The target, an M23 peptidase from Streptosporangiaceae, offers a chemically mixed site: greasy side chains on its strands lie among arginines, aspartates and aromatic rings. A binder must cover the nonpolar surface without stranding the polar groups. Here an 82-residue minibinder is changed in steps, each applied to the best design so far and compared with it. All structures and binding outcomes are computed, and none is measured.

Target sequence: MSGASPWGPGSPAADPGPGADAVRGTAPAPDWRWPLAGHPNVIRRFDPPARPWLSGHRGVDLAARAGQEVRAAGAGLVLIADRVVDRGVVSIRHRDGLRTTYLPVRPLVRQGQRVAAGQVIGVIEAAGGWAGHCPEVCLHWGLIHRDRYLDPLLLLGMGQVRLLPNRPTRGPGH

Starting binder: MNEFRRDLEVIQEILEEMGLAGETETDKLKIKFPSYKNKKGVYESEPTTVKRKKGESLKEFNKRVSKTVKKRRKEIKKKEKQ

Modelled complex:
């Protein structure tokens, strides 16, 4: 008897009953995607400041490469696509009072443009003194609901399992 | 829906994600810069206010905010060396 799985590591997982497979096969397409291709490495996690003027991290940082395509995490309307202070920024309004922010990004979209989930919205900027934010080239990805910063990994089900459509009410650490 | 107020909030949120605190009022964006240090100690920076001009587009407002932030950062860097 072979000690190895006949398939890759995930396939012989307890063969679920027919109903479980059918449910997974009929699930709607995801509303939200990573803003970078593949499985980006999270190099700095969400860590909001206790007070607005204190230091903290109002989004996540994803390892990236200069010129790498950045994609809208969800469908929406581009609110800004321009340089702000010293770097390119895209901000997108989504449904349910959600907004996402992407920097440093040279925009390939314009203010007022509608975008689909996964649509290219720009490319990572490598130049311009992103020094000190990340030890390497990175994308800062932010999520806002009304006036509150949220962990953007919640969009992907990687934080708490109670997701943004239920308007998360928990504080940090839950 | 007030486009004017929305424009202020969008800029405020971007500045906060860049590490600058901000507050919006009816027609103003108030920007608080981090404390700075020099040989004499730690000091608070005076807030900087940018008032949106009537009829000003988001692009025009962003340009003025960006110039103001750059100028203030240069001033703070000079004080850090004192």
């Amino acid at each position: 008897m072979s000690g190895a799985s006949p398939w890759g590591p995930g396939s012989p997982a307890a063969d679920p009953g027919p109903g479980a497979d059918a449910v997974r096969g009929t699930a709607p397409a995801p509303d939200w995607r990573w803003p970078l291709a593949g499985h980006p490495n999270v190099i700095r996690r969400f860590d909001p400041p206790a007070r607005p003027w204190l230091s903290g991290h109002r989004g996540v940082d994803l390892a990236a490469r200069a010129g790498q395509e950045v994609r809208a995490a969800g469908a929406g309307l581009v609110l800004i696509a321009d340089r702000v202070v010293d770097r390119g920024v895209v901000s997108i309004r989504h449904r349910d009072g959600l907004r996402t922010t992407y920097l440093p990004v040279r925009p390939l979209v314009r203010q007022g443009q509608r975008v689909a989930a996964g649509q290219v919205i720009g490319v990572i900027e490598a130049a311009g003194g992103w020094a000190g934010h990340c030890p390497e080239v990175c994308l800062h990805w932010g999520l806002i609901h009304r006036d509150r910063y949220l962990d953007p990994l919640l969009l992907l089900g990687m934080g708490q399992v109670r997701l943004l459509p239920n308007r998360p009410t928990r504080g940090p650490g839950h | 829906m007030n486009e004017f107020r929305r424009d202020l909030e969008v800029i405020q949120e971007i500045l906060e994600e860049m590490g600058l605190a901000g507050e919006t009022e009816t027609d103003k964006l108030k920007i608080k810069f981090p404390s700075y240090k020099n040989k004499k100690g730690v000091y608070e920076s005076e807030p900087t206010t940018v008032k949106r001009k009537k009829g000003e587009s988001l692009k025009e407002f962003n340009k003025r905010v960006s110039k103001t932030v750059k100028k203030r950062r240069k001033e703070i860097k000079k004080k850090e060396k004192q």

Mutated residues always belong to the binder, and the partners they contact belong to the target.

## Step 1: Position 18

Met18, in the binder's first helix, packs against target Val84, Val85 and Arg87. Is the binder predicted to attach better after Met18→Ile?

Result: No, about as before, so Met stays. Ile keeps Val85 and Arg87 but loses Val84, suggesting that this patch tolerates another hydrophobic shape.

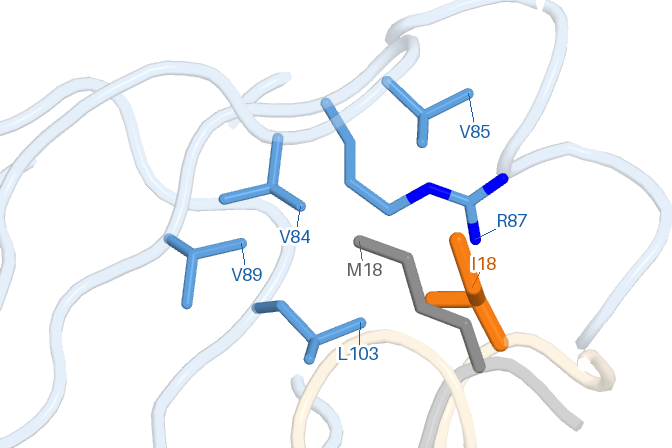
Met18→Ile near target Val84, Val85 and Arg87, with the old side chain gray, the new one orange and target residues blue. Here and below, any dashes link polar atoms that lie close in one sampled model; the text counts only contacts that most of the models share.

## Step 2: Position 21

Ala21, on the binder's first strand, rests on target Trp53. True or false: Ala21→Trp weakens predicted binding.

Result: False; it is predicted to bind about as well, and Ala stays. Trp touches Pro52 as well as Trp53, but extra contact with this loop apparently adds little.

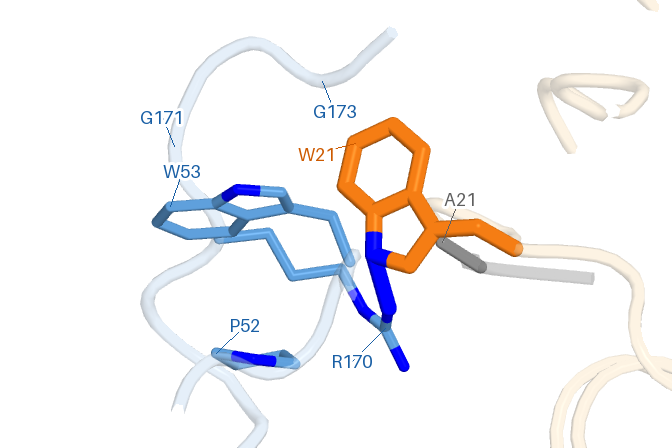
Ala21→Trp beside target Pro52 and Trp53.

## Step 3: Positions 17, 32, 59 and 70

Glu17, in the first helix, hydrogen-bonds to target Thr101 and His140 and packs on Tyr149. Lys32, on the second strand, grazes Trp53. In the second helix, Lys59 pairs with Asp82, and Lys70 packs on Val85 and hydrogen-bonds to its backbone. Would Glu17→Ala + Lys32→Met + Lys59→Arg + Lys70→Ala be preferred for engaging the target?

Result: No, the best design so far is predicted to bind better and is kept. Ala17 merely touches His140, Arg59 only brushes Asp82, and Met32 and Ala70 make no lasting contact. The lost polar bonds probably matter, though no single mutation can be blamed.

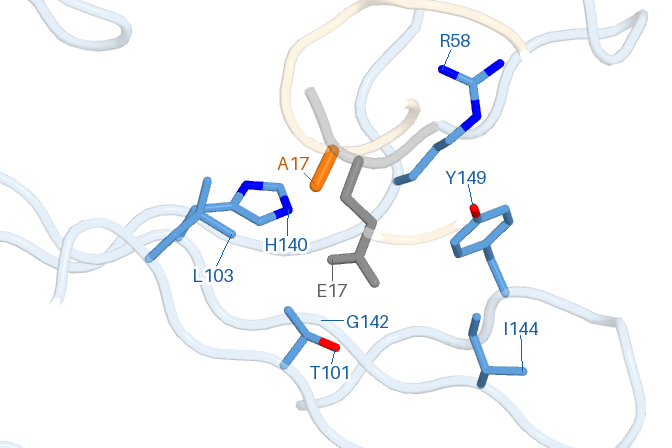
Glu17→Ala with target Thr101, His140 and Tyr149.

## Step 4: Positions 13, 19, 62 and 73

Glu13, in the first helix, forms a salt bridge with target Arg99 and contacts Ile144 and Tyr149. Gly19, in a loop, has no steady partner. In the second helix, Asn62 hydrogen-bonds to Arg83's backbone and packs on Val84, while Arg73 pairs with Asp86. Does Glu13→Arg + Gly19→Gln + Asn62→His + Arg73→Ser make the modelled association less stable?

Result: Yes, far less stable, and the set is dropped. No reliable binding arrangement emerges, so contacts cannot explain it. Repulsion between binder Arg13 and target Arg99 is one possible cause.

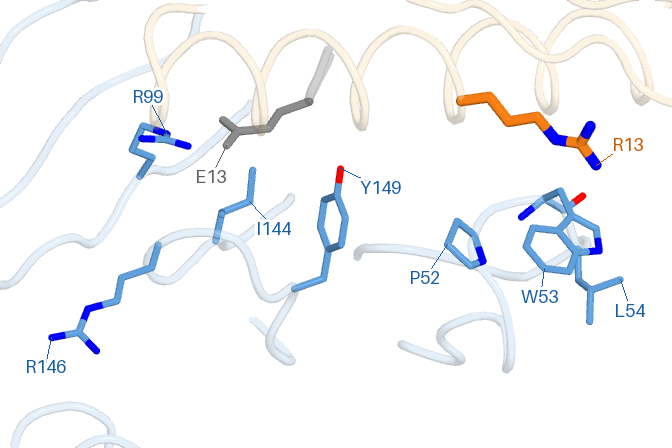
Glu13→Arg laid onto the earlier design's pose, near target Arg99, Ile144 and Tyr149.

## Step 5: Positions 13, 14, 17 and 58

Between the binder's polar Glu13 and Glu17 contacts, Ile14 packs on target Ile80, Val84 and Val89. Leu58, in the second helix, skims Leu79, Ile80 and Gln111. Up, down or flat: how does Glu13→Trp + Ile14→Leu + Glu17→Arg + Leu58→His affect predicted binding?

Result: Down, sharply, and nothing is kept. The binder again has no trustworthy placement. Bulky Trp13 and positive Arg17 may fit poorly near the target's arginines, but neither is tested alone.

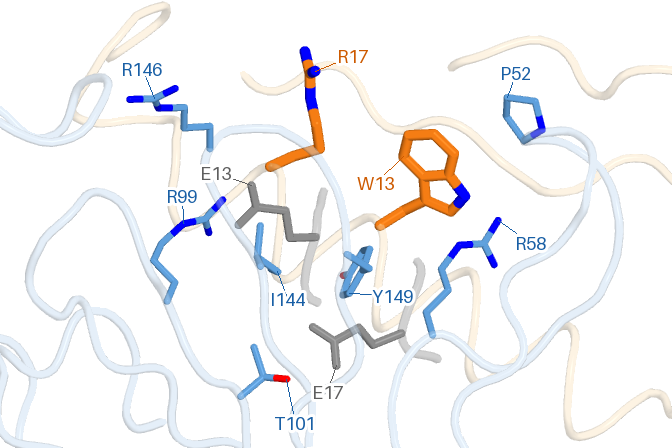
Glu13→Trp and Glu17→Arg near target Arg58, Arg99, Thr101 and Tyr149.

## Step 6: Position 21 again

Binder Ala21 still lies against target Trp53. Does Ala21→Ser improve predicted attachment?

Result: No, it is much the same, and Ala remains. Ser also packs on Trp53. Since Ala, Ser and Trp perform alike, this position seems undemanding.

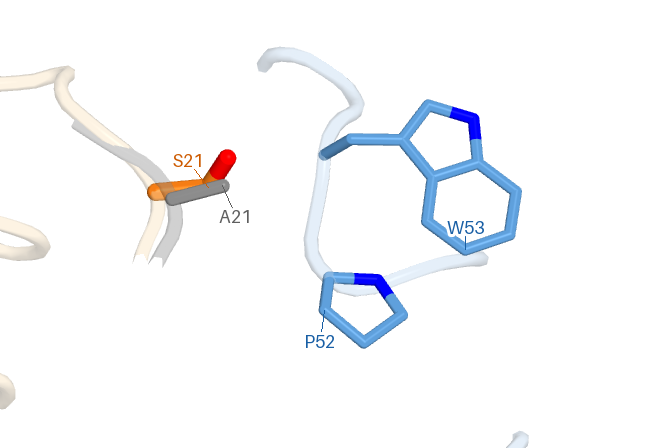
Ala21→Ser beside target Pro52 and Trp53.

## Step 7: Position 17

Binder Glu17 reaches target Thr101, His140 and Tyr149. True or false: with Glu17→Asp, the binder is predicted to bind less well.

Result: True, predicted binding weakens, so Glu stays. Asp touches His140 but makes neither of Glu's hydrogen bonds. It has the same charge and is one methylene shorter, so reach probably matters here.

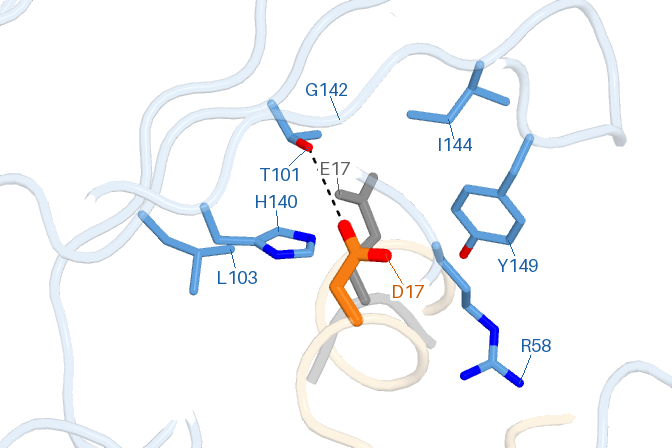
Glu17→Asp with target Thr101, His140 and Tyr149.

## Step 8: Position 9

Glu9, in the first helix, has no steady contact with the target. Would the Glu9→Tyr variant be preferred for binding?

Result: Yes, it is predicted to bind better and becomes the best design so far. Tyr9 has no steady partner either, although binder Glu17 now packs on target His140. The contacts do not clearly explain the gain.

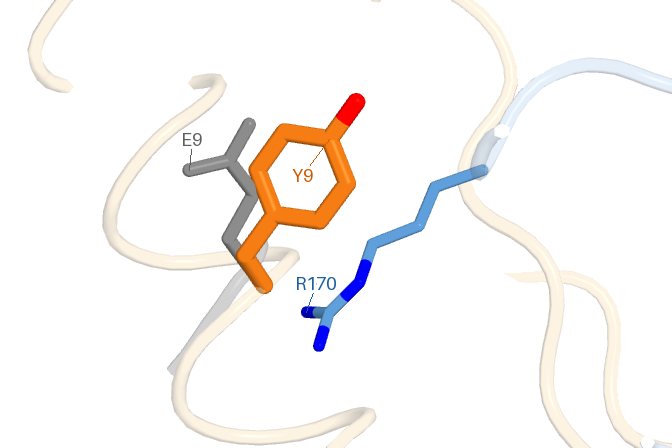
Glu9→Tyr near target Arg170.

## Step 9: Position 17 again

With Tyr9 in place, binder Glu17 hydrogen-bonds to target Thr101 and His140 and packs on both and on Tyr149. Does Glu17→Asp destabilize the modelled complex in this setting?

Result: Yes, greatly, and Glu is retained. The binder shifts: Asp17 pairs with Arg87 and contacts Leu103 and His133, while binder Glu13 loses Arg99, Ile144 and Tyr149. The shorter side chain apparently cannot hold the original position, and the new contacts do not compensate.

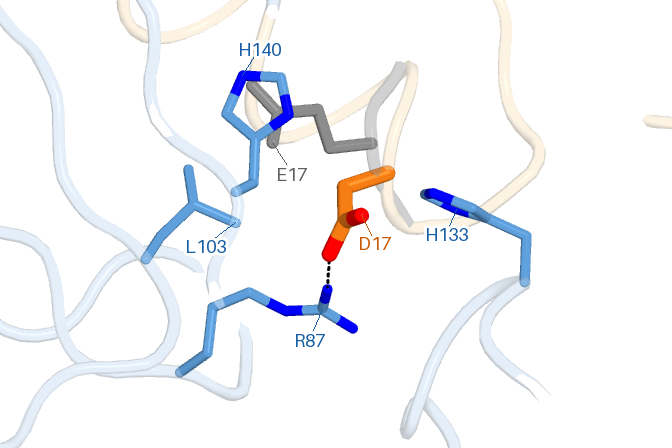
Glu17→Asp near target Arg87, Leu103, His133 and His140, with the old binder laid onto the new pose.

## Step 10: Positions 9, 10, 18 and 73

Tyr9 has no steady partner, Val10 packs on target Ile80, Met18 lies on Val84 and Arg87, and Arg73 pairs with Asp86. Does predicted binding go up, down or stay flat with Tyr9→Asp + Val10→Ile + Met18→Leu + Arg73→Lys?

Result: Down, so the set is discarded. Ile10 adds Leu79, and Leu18 trades Val84 for Val85 and Leu103. Lys73 loses the salt bridge yet remains near positive Arg87, and Asp9 finds no partner. Losing that bridge or the helpful Tyr9 could each contribute.

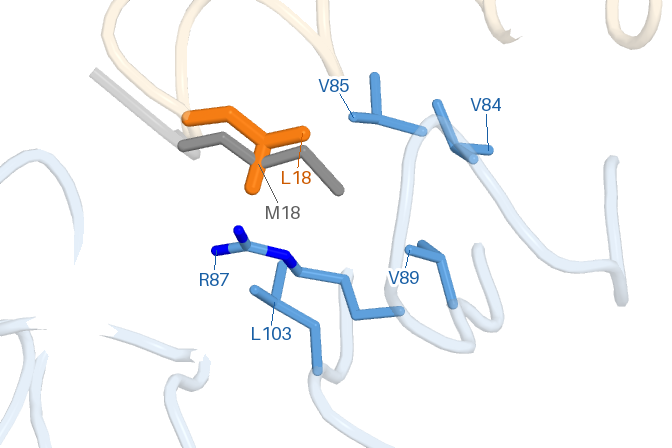
Met18→Leu among target Val84, Val85, Arg87 and Leu103.

## Step 11: Positions 13, 17, 63 and 80

Glu13 pairs with target Arg99, and Glu17 hydrogen-bonds to Thr101 and His140. Lys63 and Glu80, in the second helix, make no steady contact. Is attachment expected to improve after Glu13→Ser + Glu17→His + Lys63→Arg + Glu80→Lys?

Result: Yes, predicted binding improves, and all four are carried forward. Ser13 hydrogen-bonds to Arg99. His17 keeps a hydrogen bond to His140 and packs against it, Arg58, Thr101, Gly142 and Tyr149. Arg63 pairs with Asp82, while Lys80 remains free. The histidine ring plausibly fills the pocket while preserving polar bonding, but credit belongs to the set.

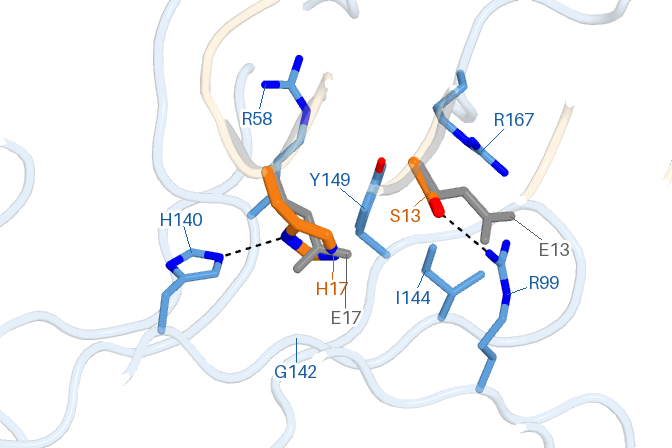
Glu17→His and Glu13→Ser with target Arg58, Arg99, His140 and Tyr149.

## Step 12: Position 11

Ile11, in the first helix, only grazes target Ile80. True or false: Ile11→Leu lowers predicted affinity.

Result: False; predicted affinity is about the same, and Ile stays. Leu packs on Val84, seemingly too marginal a contact to matter.

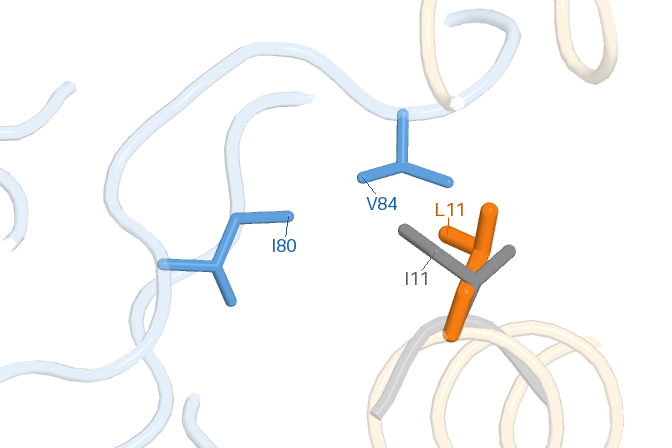
Ile11→Leu near target Ile80 and Val84.

## Step 13: Positions 23, 24, 58 and 73

Glu23 and Thr24, on the first strand, have no steady partners. Leu58 lightly touches target Leu79, Ile80 and Gln111, and Arg73 pairs with Asp86. Would Glu23→Gln + Thr24→Tyr + Leu58→Phe + Arg73→Pro be favored for engaging the target?

Result: No, the best design so far is predicted to bind far better and stands. The variant docks differently, with Gln23 on Trp53, Phe58 on Val84, and Tyr24 and Pro73 unengaged. Proline removes the salt bridge and may distort the second helix, though the other mutations could share responsibility.

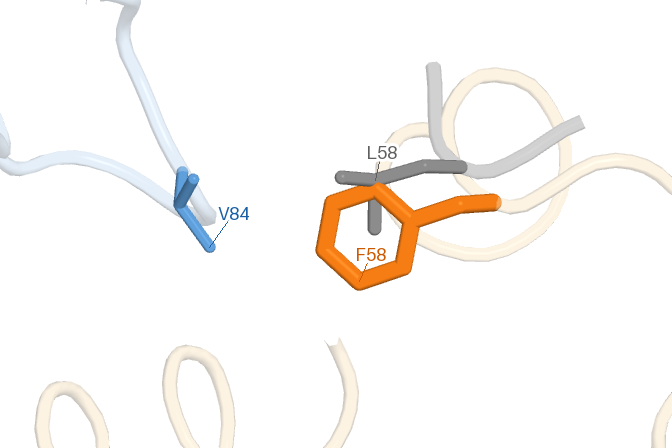
Leu58→Phe near target Val84, with the old binder laid onto the new pose.

## Step 14: Position 22

Gly22, on the first strand, makes no steady target contact. Does Gly22→Ala make the predicted association less stable?

Result: No, it becomes more stable, and Ala22 is adopted. Ala has no steady partner, although binder Arg6 now packs on target Leu79. Replacing flexible glycine may stiffen the binder, an explanation the contacts cannot confirm.

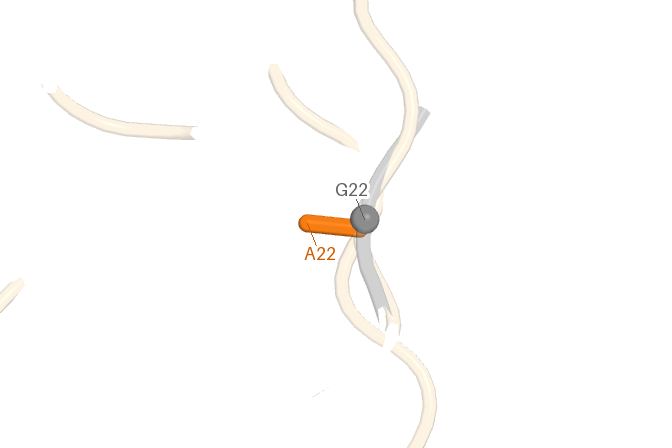
Gly22→Ala, with no target residue close enough to be drawn.

## Step 15: Position 45

Ser45 sits in a binder loop with no steady target contact. Up, down or flat: what does Ser45→Val do to predicted binding?

Result: Flat, so Ser stays. Val45 is also away from the target, which probably explains the indifference. Elsewhere, binder Arg63 pairs with target Asp82, without evident benefit.

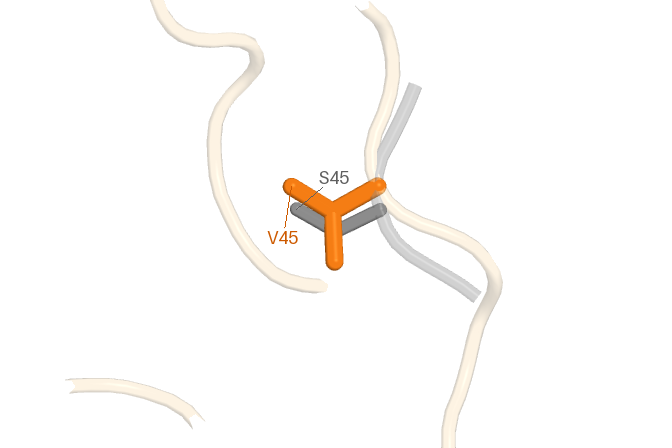
Ser45→Val, with no target residue near enough to be shown.

## What the target wants

The best design overall carries Glu9→Tyr + Glu13→Ser + Glu17→His + Gly22→Ala + Lys63→Arg + Glu80→Lys. It is predicted to bind far better than the starting binder, with a confidently modelled interface.

Final binder: MNEFRRDLYVIQSILEHMGLAAETETDKLKIKFPSYKNKKGVYESEPTTVKRKKGESLKEFNRRVSKTVKKRRKEIKKKKKQ

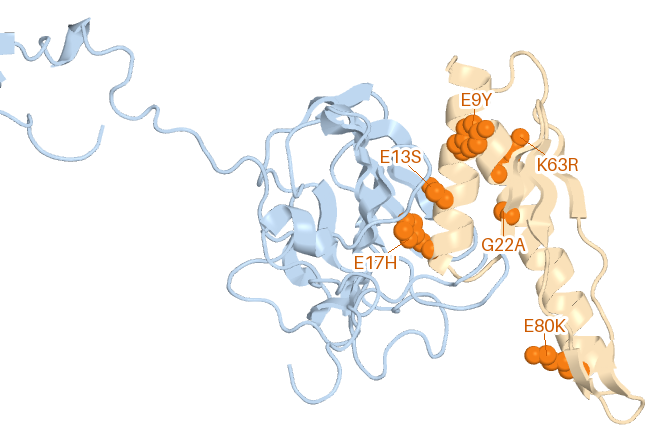
The final complex, with the target pale blue, the binder pale orange and side chains that differ from the start as orange spheres.

The predictions favor a first helix that combines nonpolar packing with well-placed polar groups. Binder Val10, Ile14 and Met18, helped by Leu58, cover the target's hydrophobic patch around Leu79, Ile80, Val84, Val85 and Val89. Binder position 17 appears to need the reach to hydrogen-bond to target His140 and pack on Tyr149, as His and Glu do. Binder Ser13 or Glu13 supplies a polar partner for target Arg99, and binder Glu16 engages target Arg58 and Tyr149.

In the second helix, binder Asn62, Ser66 and Lys70 hydrogen-bond to the target backbone at Arg83 and Val85, Val69 packs on Val85, and Arg73 pairs with Asp86. Binder Tyr9 and Ala22 are favored despite lacking steady contacts, whereas the swaps tried at 11, 21 and 45 change little.

The predictions argue most clearly against Asp at binder position 17. Arg or Trp at 13, Ala or Arg at 17, and any replacement of Arg73 also deserve caution, although these appear only in combinations that fare worse.